# A minibinder against a bacterial SRPBCC family protein

How does a small protein hold a surface made mostly of nonpolar side chains and exposed backbone? This site on a bacterial SRPBCC family protein poses that problem. It combines a helix rich in alanine and leucine with neighboring loops and strands, and carries only a few charges.

Target sequence: MAQVVFTVRRSLRLPAQAVFDELIDWSGHAEWVPMTKVQILEGDGGVGTSFVATTGLGKAALPDRMRVEALDREAMTVHIVKIGPVLTGDVHLAVTASSNTTCELSWVEDVRVPGLPAFLARPVAAAASKAFTSSIDRMAKRVTRRSQV

Starting binder: DEDEFDFDDEDEDLEEVSDEEAFEAVEKLIEALEKKGEPNAAKVIGHAFLGALDSPKLKAVFVKLARKYLAQ

Predicted starting complex, target first:
């Protein structure tokens, strides 16, 4: 069992609250995470909410079942656990205002992948980090377009 | 074999690989993991490899490591 750990940090020219609201809109992740569908299993989006993000199609689909363990709207932090069976581990999201119109996003994934050879964990983490960075940039563009209505 | 787990090994000159060569090597790795009874690890590799496609260095690393695994 390999542990895949990575952190994506992004400086965004967007208000912190707008970014945080987009991040905690779980079903909305399907709009900026490529080839991904989201199904809410239980909950209203707050603590105790469980959902599945499934990336890919058919037999190649990668389901990622998650539960919101903590959500602090004032601090703009979230702790999500990956429940399995494919992926287990923890996700920590934090958004920090750097001005009224800018913020810093921290996205930490600490994931355990049964059967992954240990020497593949670092390149898997690097590739996943690049994919998450690209998805976050798509999310930021989506938030930007919405604010220009 | 000097394949230590340190930061300097990531700076070695890796021969660039074509997308076709990289897909072929990674597909063989995925099939081997599935046959070994590790379909979830195979899915993670396939998903992660998509993130490596625009990085010549990561593509080369994936190919090198896929071949290492298959040679065992």
């Amino acid at each position: 069992m390999a542990q895949v750990v990575f952190t994506v940090r992004r400086s965004l020219r967007l208000p912190a609250q707008a970014v945080f609201d987009e991040l905690i809109d779980w079903s909305g992740h399907a709009e900026w995470v490529p080839m991904t569908k989201v199904q809410i299993l239980e909950g209203d989006g707050g603590v105790g909410t469980s959902f599945v993000a499934t990336t890919g199609l058919g037999k190649a689909a990668l389901p990622d079942r998650m539960r919101v363990e903590a959500l602090d709207r004032e601090a703009m932090t979230v702790h999500i656990v990956k429940i399995g069976p494919v992926l287990t581990g923890d996700v920590h999201l934090a958004v920090t205002a750097s001005s009224n119109t800018t913020c810093e996003l921290s996205w930490v994934e600490d994931v355990r992948v049964p059967g992954l050879p240990a020497f593949l964990a670092r390149p898997v983490a690097a590739a996943a980090s690049k994919a998450f960075t690209s998805s976050i940039d798509r999310m930021a563009k989506r938030v930007t377009r919405r604010s220009q209505v | 074999d000097e394949d230590e787990f340190d930061f300097d090994d990531e700076d070695e000159d890796l021969e660039e690989v074509s997308d076709e060569e990289a897909f072929e090597a990674v597909e063989k790795l995925i099939e081997a993991l599935e046959k070994k009874g590790e379909p979830n690890a195979a899915k993670v590799i396939g998903h992660a490899f998509l993130g490596a496609l625009d990085s010549p260095k990561l593509k080369a690393v994936f190919v090198k490591l896929a071949r290492k695994y298959l040679a065992q």

All structures and binding outcomes here are a model's predictions, not measurements. Each mutant carries one swap in the binder and is compared with the template, the best design so far.

## Helix 3 and the N-terminal region

What happens when Asn40 to Tyr puts a ring on helix 3?

Result: The swap is predicted to be tolerated, and the template stands. Asn40 touches the target's Val86, while tyrosine also reaches Pro85 and Pro114. The binder's Lys43 gains a hydrogen bond to the backbone of target Lys59, yet these additions bring no clear benefit.

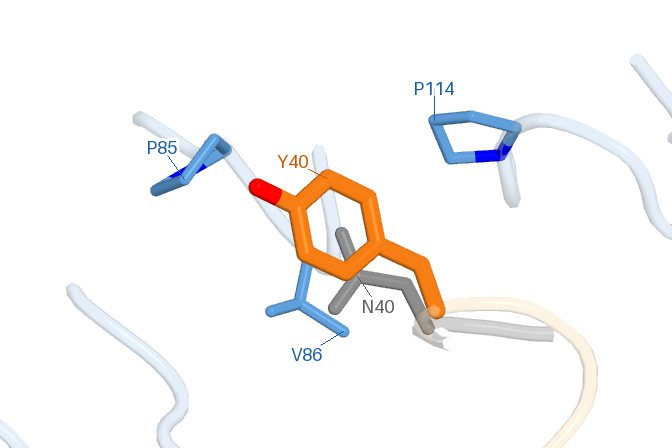
Asn40 to Tyr near Pro85, Val86 and Pro114, with the old side chain gray, the new one orange and target residues blue. The close-ups each come from a single predicted structure, whose polar contacts are dashed; the text goes by what most predictions agree on, which may be fewer bonds.

What does Glu10 to Met, removing a charge from helix 1, do?

Result: Predicted binding hardly moves, so Glu10 stays. Glutamate forms a salt bridge with the target's Arg122, whereas methionine finds no lasting partner. That bridge seems dispensable, perhaps because exposed charges are already well served by water.

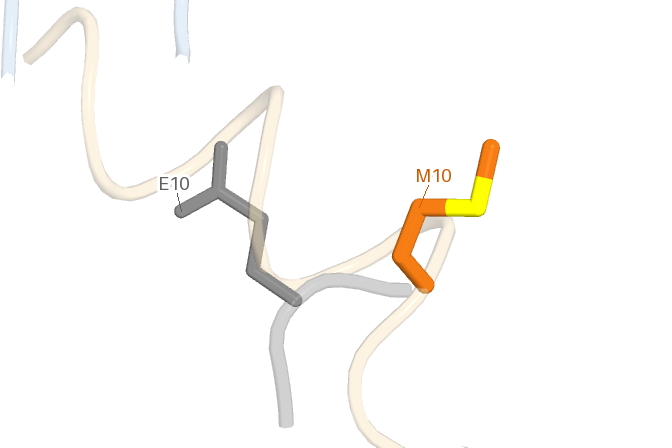
Glu10 to Met, with the old binder laid onto the new pose and no target residue close enough to draw.

How does helix 3 respond to His47 to Tyr?

Result: This swap is predicted to be advantageous, and the mutant becomes the template. Tyrosine keeps histidine's contacts with the target's Thr55 and Leu62 and extends to Phe132. The binder's Lys43 now also rests against Leu62. The larger ring probably fills this largely nonpolar patch better.

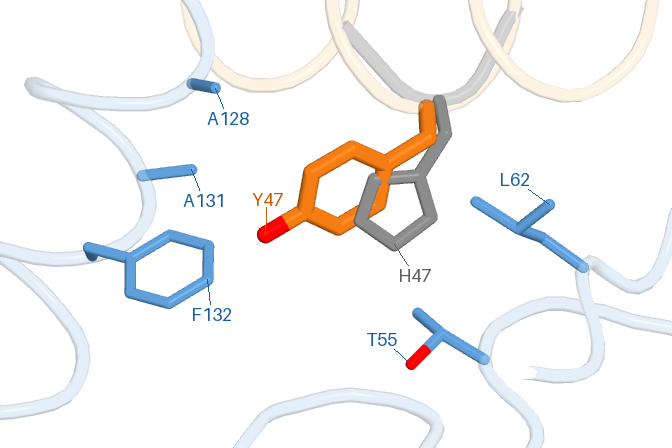
His47 to Tyr among the target's Thr55, Leu62, Ala128, Ala131 and Phe132.

And Phe7 to Tyr, which adds a hydroxyl in the N-terminal loop?

Result: The prediction is neutral, and Phe7 remains. Phenylalanine lies against the target's Arg122, Pro123 and Ala126, while tyrosine holds no consistent contact. This ring apparently contributes little.

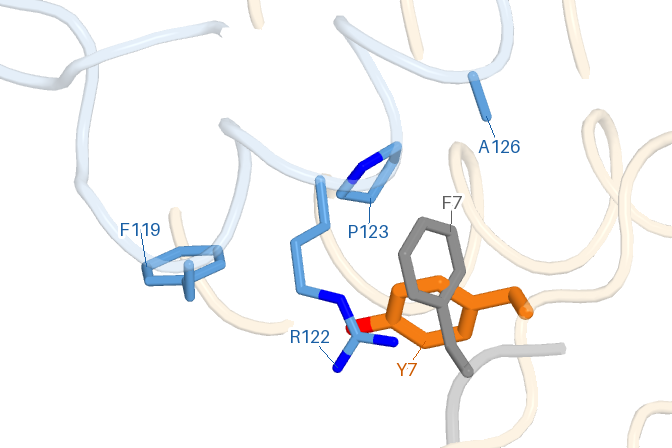
Phe7 to Tyr beside the target's Phe119, Arg122, Pro123 and Ala126.

How does a flexible, nonpolar chain fare in Asn40 to Met?

Result: It is predicted to be damaging and is dropped. Both side chains touch the target's Val86, so the contacts leave the loss unexplained.

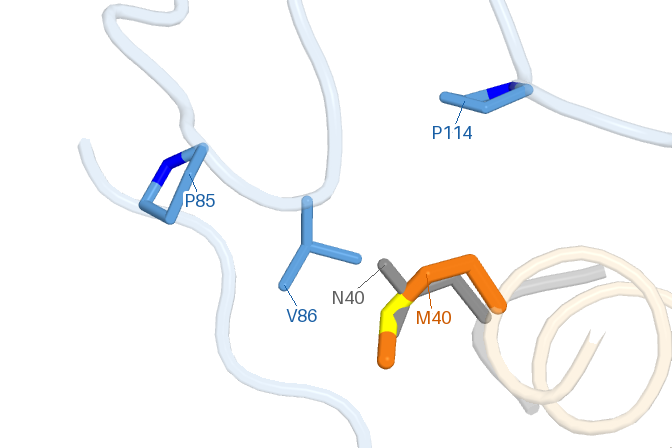
Asn40 to Met near the target's Pro85, Val86 and Pro114.

## Helix 2, helix 4 and an adjoining loop

What follows from Leu29 to Ala in helix 2?

Result: The model predicts severe damage, and Leu29 is kept. Leucine only grazes the target's Leu120, and alanine loses that touch. So small a contact hardly explains the outcome. More plausibly, leucine supports the binder's core and holds the contacting helices in place.

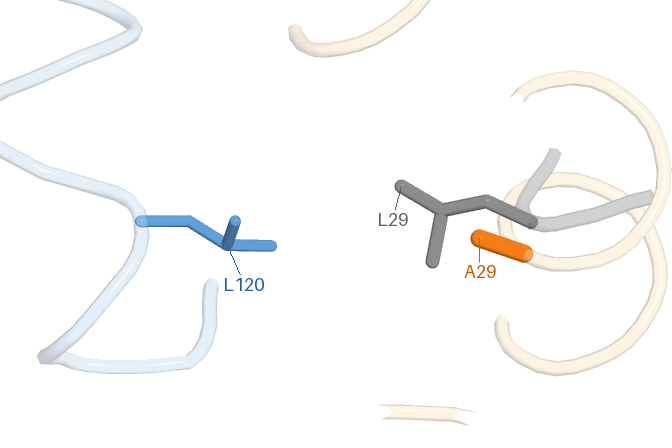
Leu29 to Ala near the target's Leu120.

Phe62 to Arg trades a ring on helix 4 for a charge. With what effect?

Result: The swap is predicted to be highly damaging and goes no further. Phenylalanine covers the target's Pro123, Val124 and Ala127. Arginine makes no stable contact, and the binder adopts a different pose. This nonpolar patch likely cannot repay the cost of stripping water from a charge.

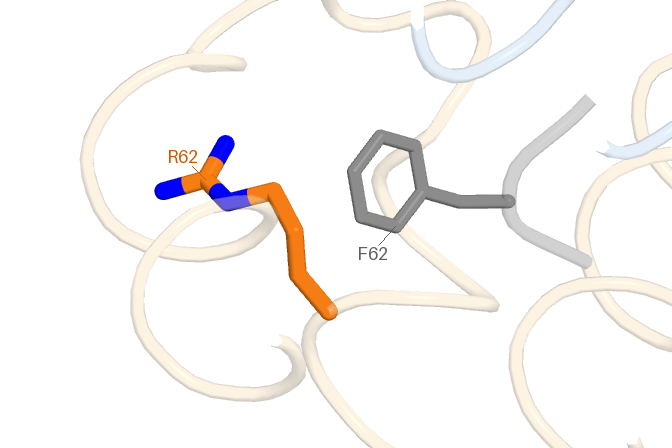
Phe62 to Arg, with the old binder laid onto the new pose and no target residue near enough to show.

What about Tyr69 to Asn, near the end of that helix?

Result: Heavy damage is predicted, so Tyr69 stays. Tyrosine spans the target's Pro117 and Phe119, but asparagine retains only Phe119. A new contact between binder Leu29 and target Leu120 does not compensate. Aromatic rings stack well on proline, and a short amide probably cannot replace that surface.

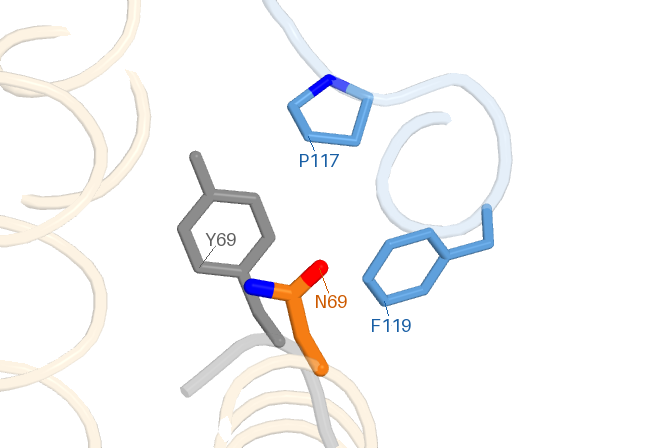
Tyr69 to Asn beside the target's Pro117 and Phe119.

How does the loop before helix 4 take Ser55 to Gly?

Result: This mutant is set aside, as the swap is predicted to be damaging. Serine sits against the target's Lys130, which glycine merely brushes, and the binder's Leu58 also loses Lys130. Glycine's backbone freedom may loosen the loop.

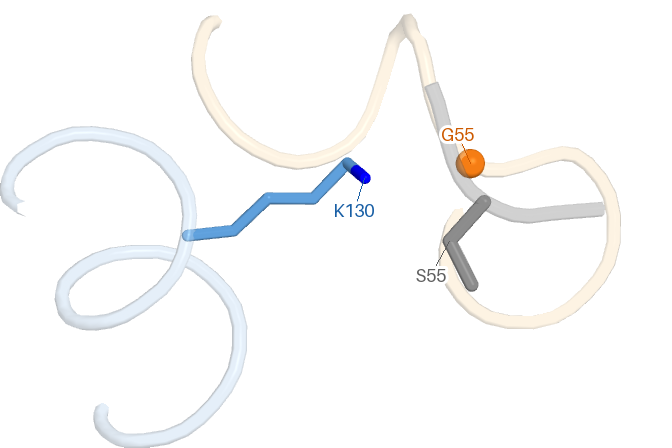
Ser55 to Gly next to the target's Lys130.

What comes of Leu65 to Phe, a bulkier residue on helix 4?

Result: A damaging effect is predicted, and leucine remains. Either side chain meets the target's Phe119, Leu120 and Pro123. The mutant even adds contacts, from binder Leu29 to target Leu120 and binder Lys68 to target Phe119. The contacts do not explain the decline, though a rigid ring may fit this space less well.

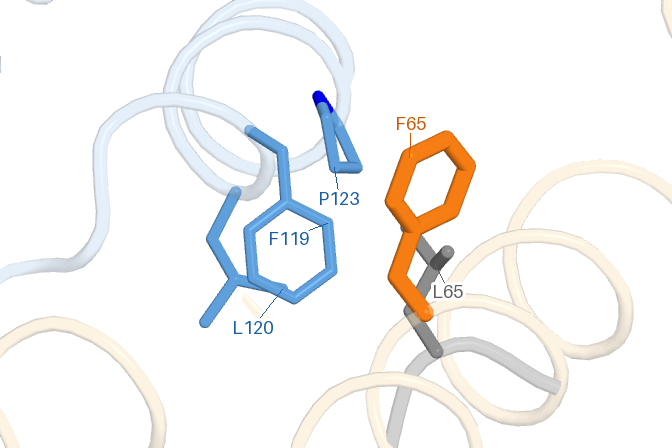
Leu65 to Phe against the target's Phe119, Leu120 and Pro123.

And if Leu58 to Ala trims the same helix?

Result: The trim is predicted to be tolerated, leaving the template unchanged. Leucine's contacts with target Ala126 and Lys130 disappear, and the binder's Ser55, Val61 and Phe62 also give up contacts. Meanwhile, binder Phe7 reaches target Ala127 and Lys130, and binder Lys68 meets target Phe119. That rearrangement may offset the losses.

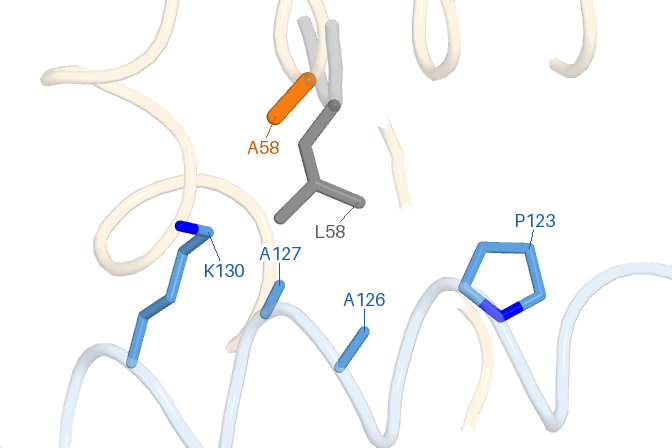
Leu58 to Ala near the target's Pro123, Ala126, Ala127 and Lys130.

What does Leu33 to Met do in helix 2?

Result: Predicted to be advantageous, this swap joins Tyr47 in the new template. Both residues touch the target's Pro117. The new contacts lie elsewhere, between binder Leu50 and target Met35, and between binder Lys68 and target Phe119. Unbranched methionine may let the helices settle more closely onto the site.

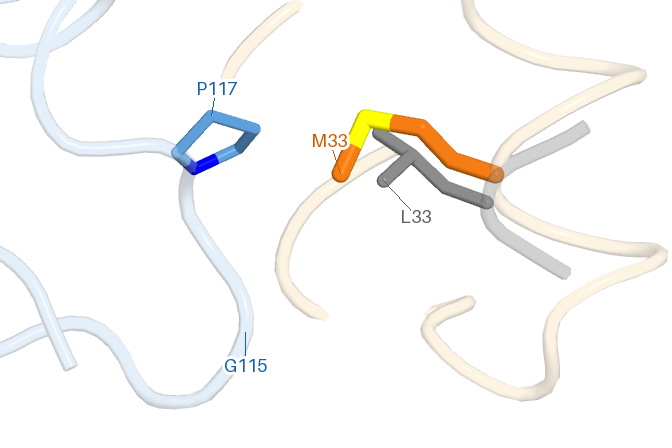
Leu33 to Met beside the target's Gly115 and Pro117.

## Helix 3 and the N-terminal loop

How does Asn40 to Tyr behave with Tyr47 and Met33 present?

Result: Here it is predicted to be damaging, and Asn40 stays. The ring again extends from the target's Val86 to Pro85 and Pro114, and binder Ile45 gains target Leu120. However, the binder's Lys43, Val44 and Leu50 lose the target's Ala60, Leu62 and Met35, respectively. The ring may shift helix 3 away from contacts this template has acquired, so a swap's effect can depend on its background.

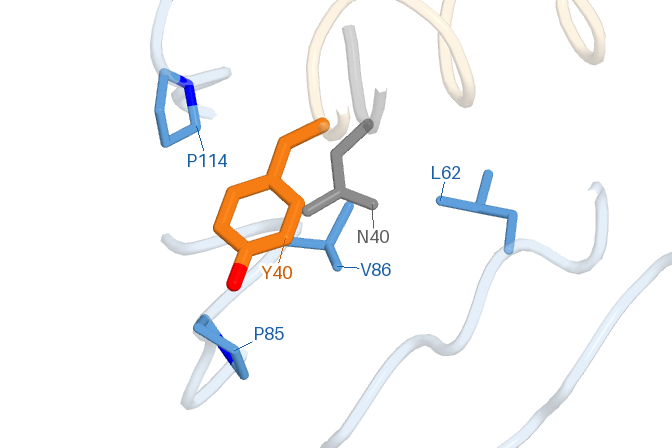
Asn40 to Tyr with the target's Leu62, Pro85, Val86 and Pro114.

What changes with Phe5 to Tyr in the N-terminal loop?

Result: The model finds it tolerated, and the template holds. Phenylalanine touches the target's Ala126, and tyrosine adds Arg122 and Pro123, while binder Val44 loses target Leu62. As at position 7, the hydroxyl seems to matter little.

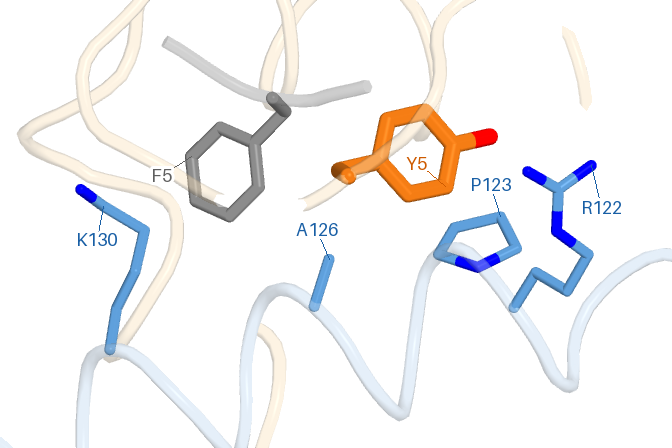
Phe5 to Tyr near the target's Arg122, Pro123, Ala126 and Lys130.

What happens when Tyr47 to Gln replaces a ring with an amide?

Result: The swap is predicted to be damaging, so tyrosine is retained. In this template, Tyr47 contacts the target's Met35, Thr55 and Leu62 and hydrogen-bonds to the backbone of Ala60. Glutamine keeps only Thr55 and Leu62. Binder Lys43 also loses its hold on target Lys59 and Ala60, and binder Asp6 its backbone hydrogen bond to target Arg122. Like histidine, glutamine seems to lack tyrosine's reach.

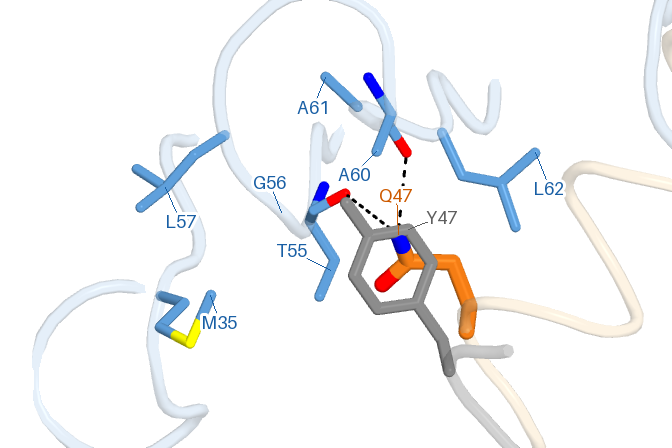
Tyr47 to Gln among the target's Met35, Thr55, Ala60 and Leu62.

How does Lys43 to Asn, shorter and uncharged, fare on helix 3?

Result: It is predicted to be tolerated without gain, and Lys43 remains. Lysine hydrogen-bonds to the backbone of the target's Lys59 and Ala61. Asparagine does likewise, adds a bond to Ala60 and still touches Leu62, although binder Leu50 loses target Met35. Hydrogen bonding appears to matter more here than charge.

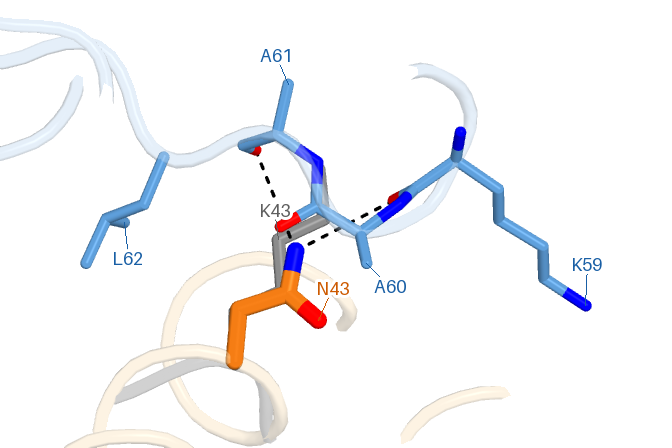
Lys43 to Asn beside the target's Lys59, Ala60, Ala61 and Leu62.

## What the target asks of a binder

The best design carries His47 to Tyr and Leu33 to Met. It is predicted to bind far better than the start, with a confidently modelled interface.

Final binder: DEDEFDFDDEDEDLEEVSDEEAFEAVEKLIEAMEKKGEPNAAKVIGYAFLGALDSPKLKAVFVKLARKYLAQ

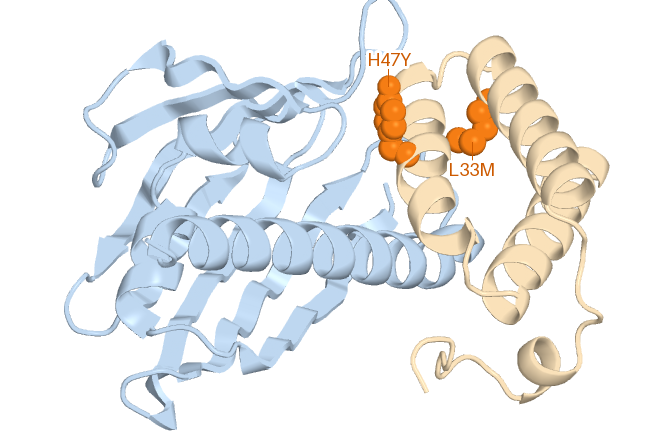
The final complex, with the target pale blue, the binder pale orange and the changed side chains, Met33 and Tyr47, as orange spheres.

The predictions favor a well-fitted nonpolar face on helix 4. The binder's Phe62, Leu65 and Tyr69 cover the target from Pro117 to Ala127, with aromatic rings at 62 and 69 and leucine between them. Behind that face, they favor Met33 against target Pro117, and Leu29 as a likely core support.

On helix 3, they favor tyrosine at 47, joining nonpolar contact to a backbone hydrogen bond, and a hydrogen-bond donor at 43. Binder positions 5, 7, 10 and 58 accept the swaps tried.

They disfavor a charge at 62, small replacements at 29 or 69, glutamine at 47, glycine at 55, and extra bulk at 40 or 65, even where that bulk adds contacts.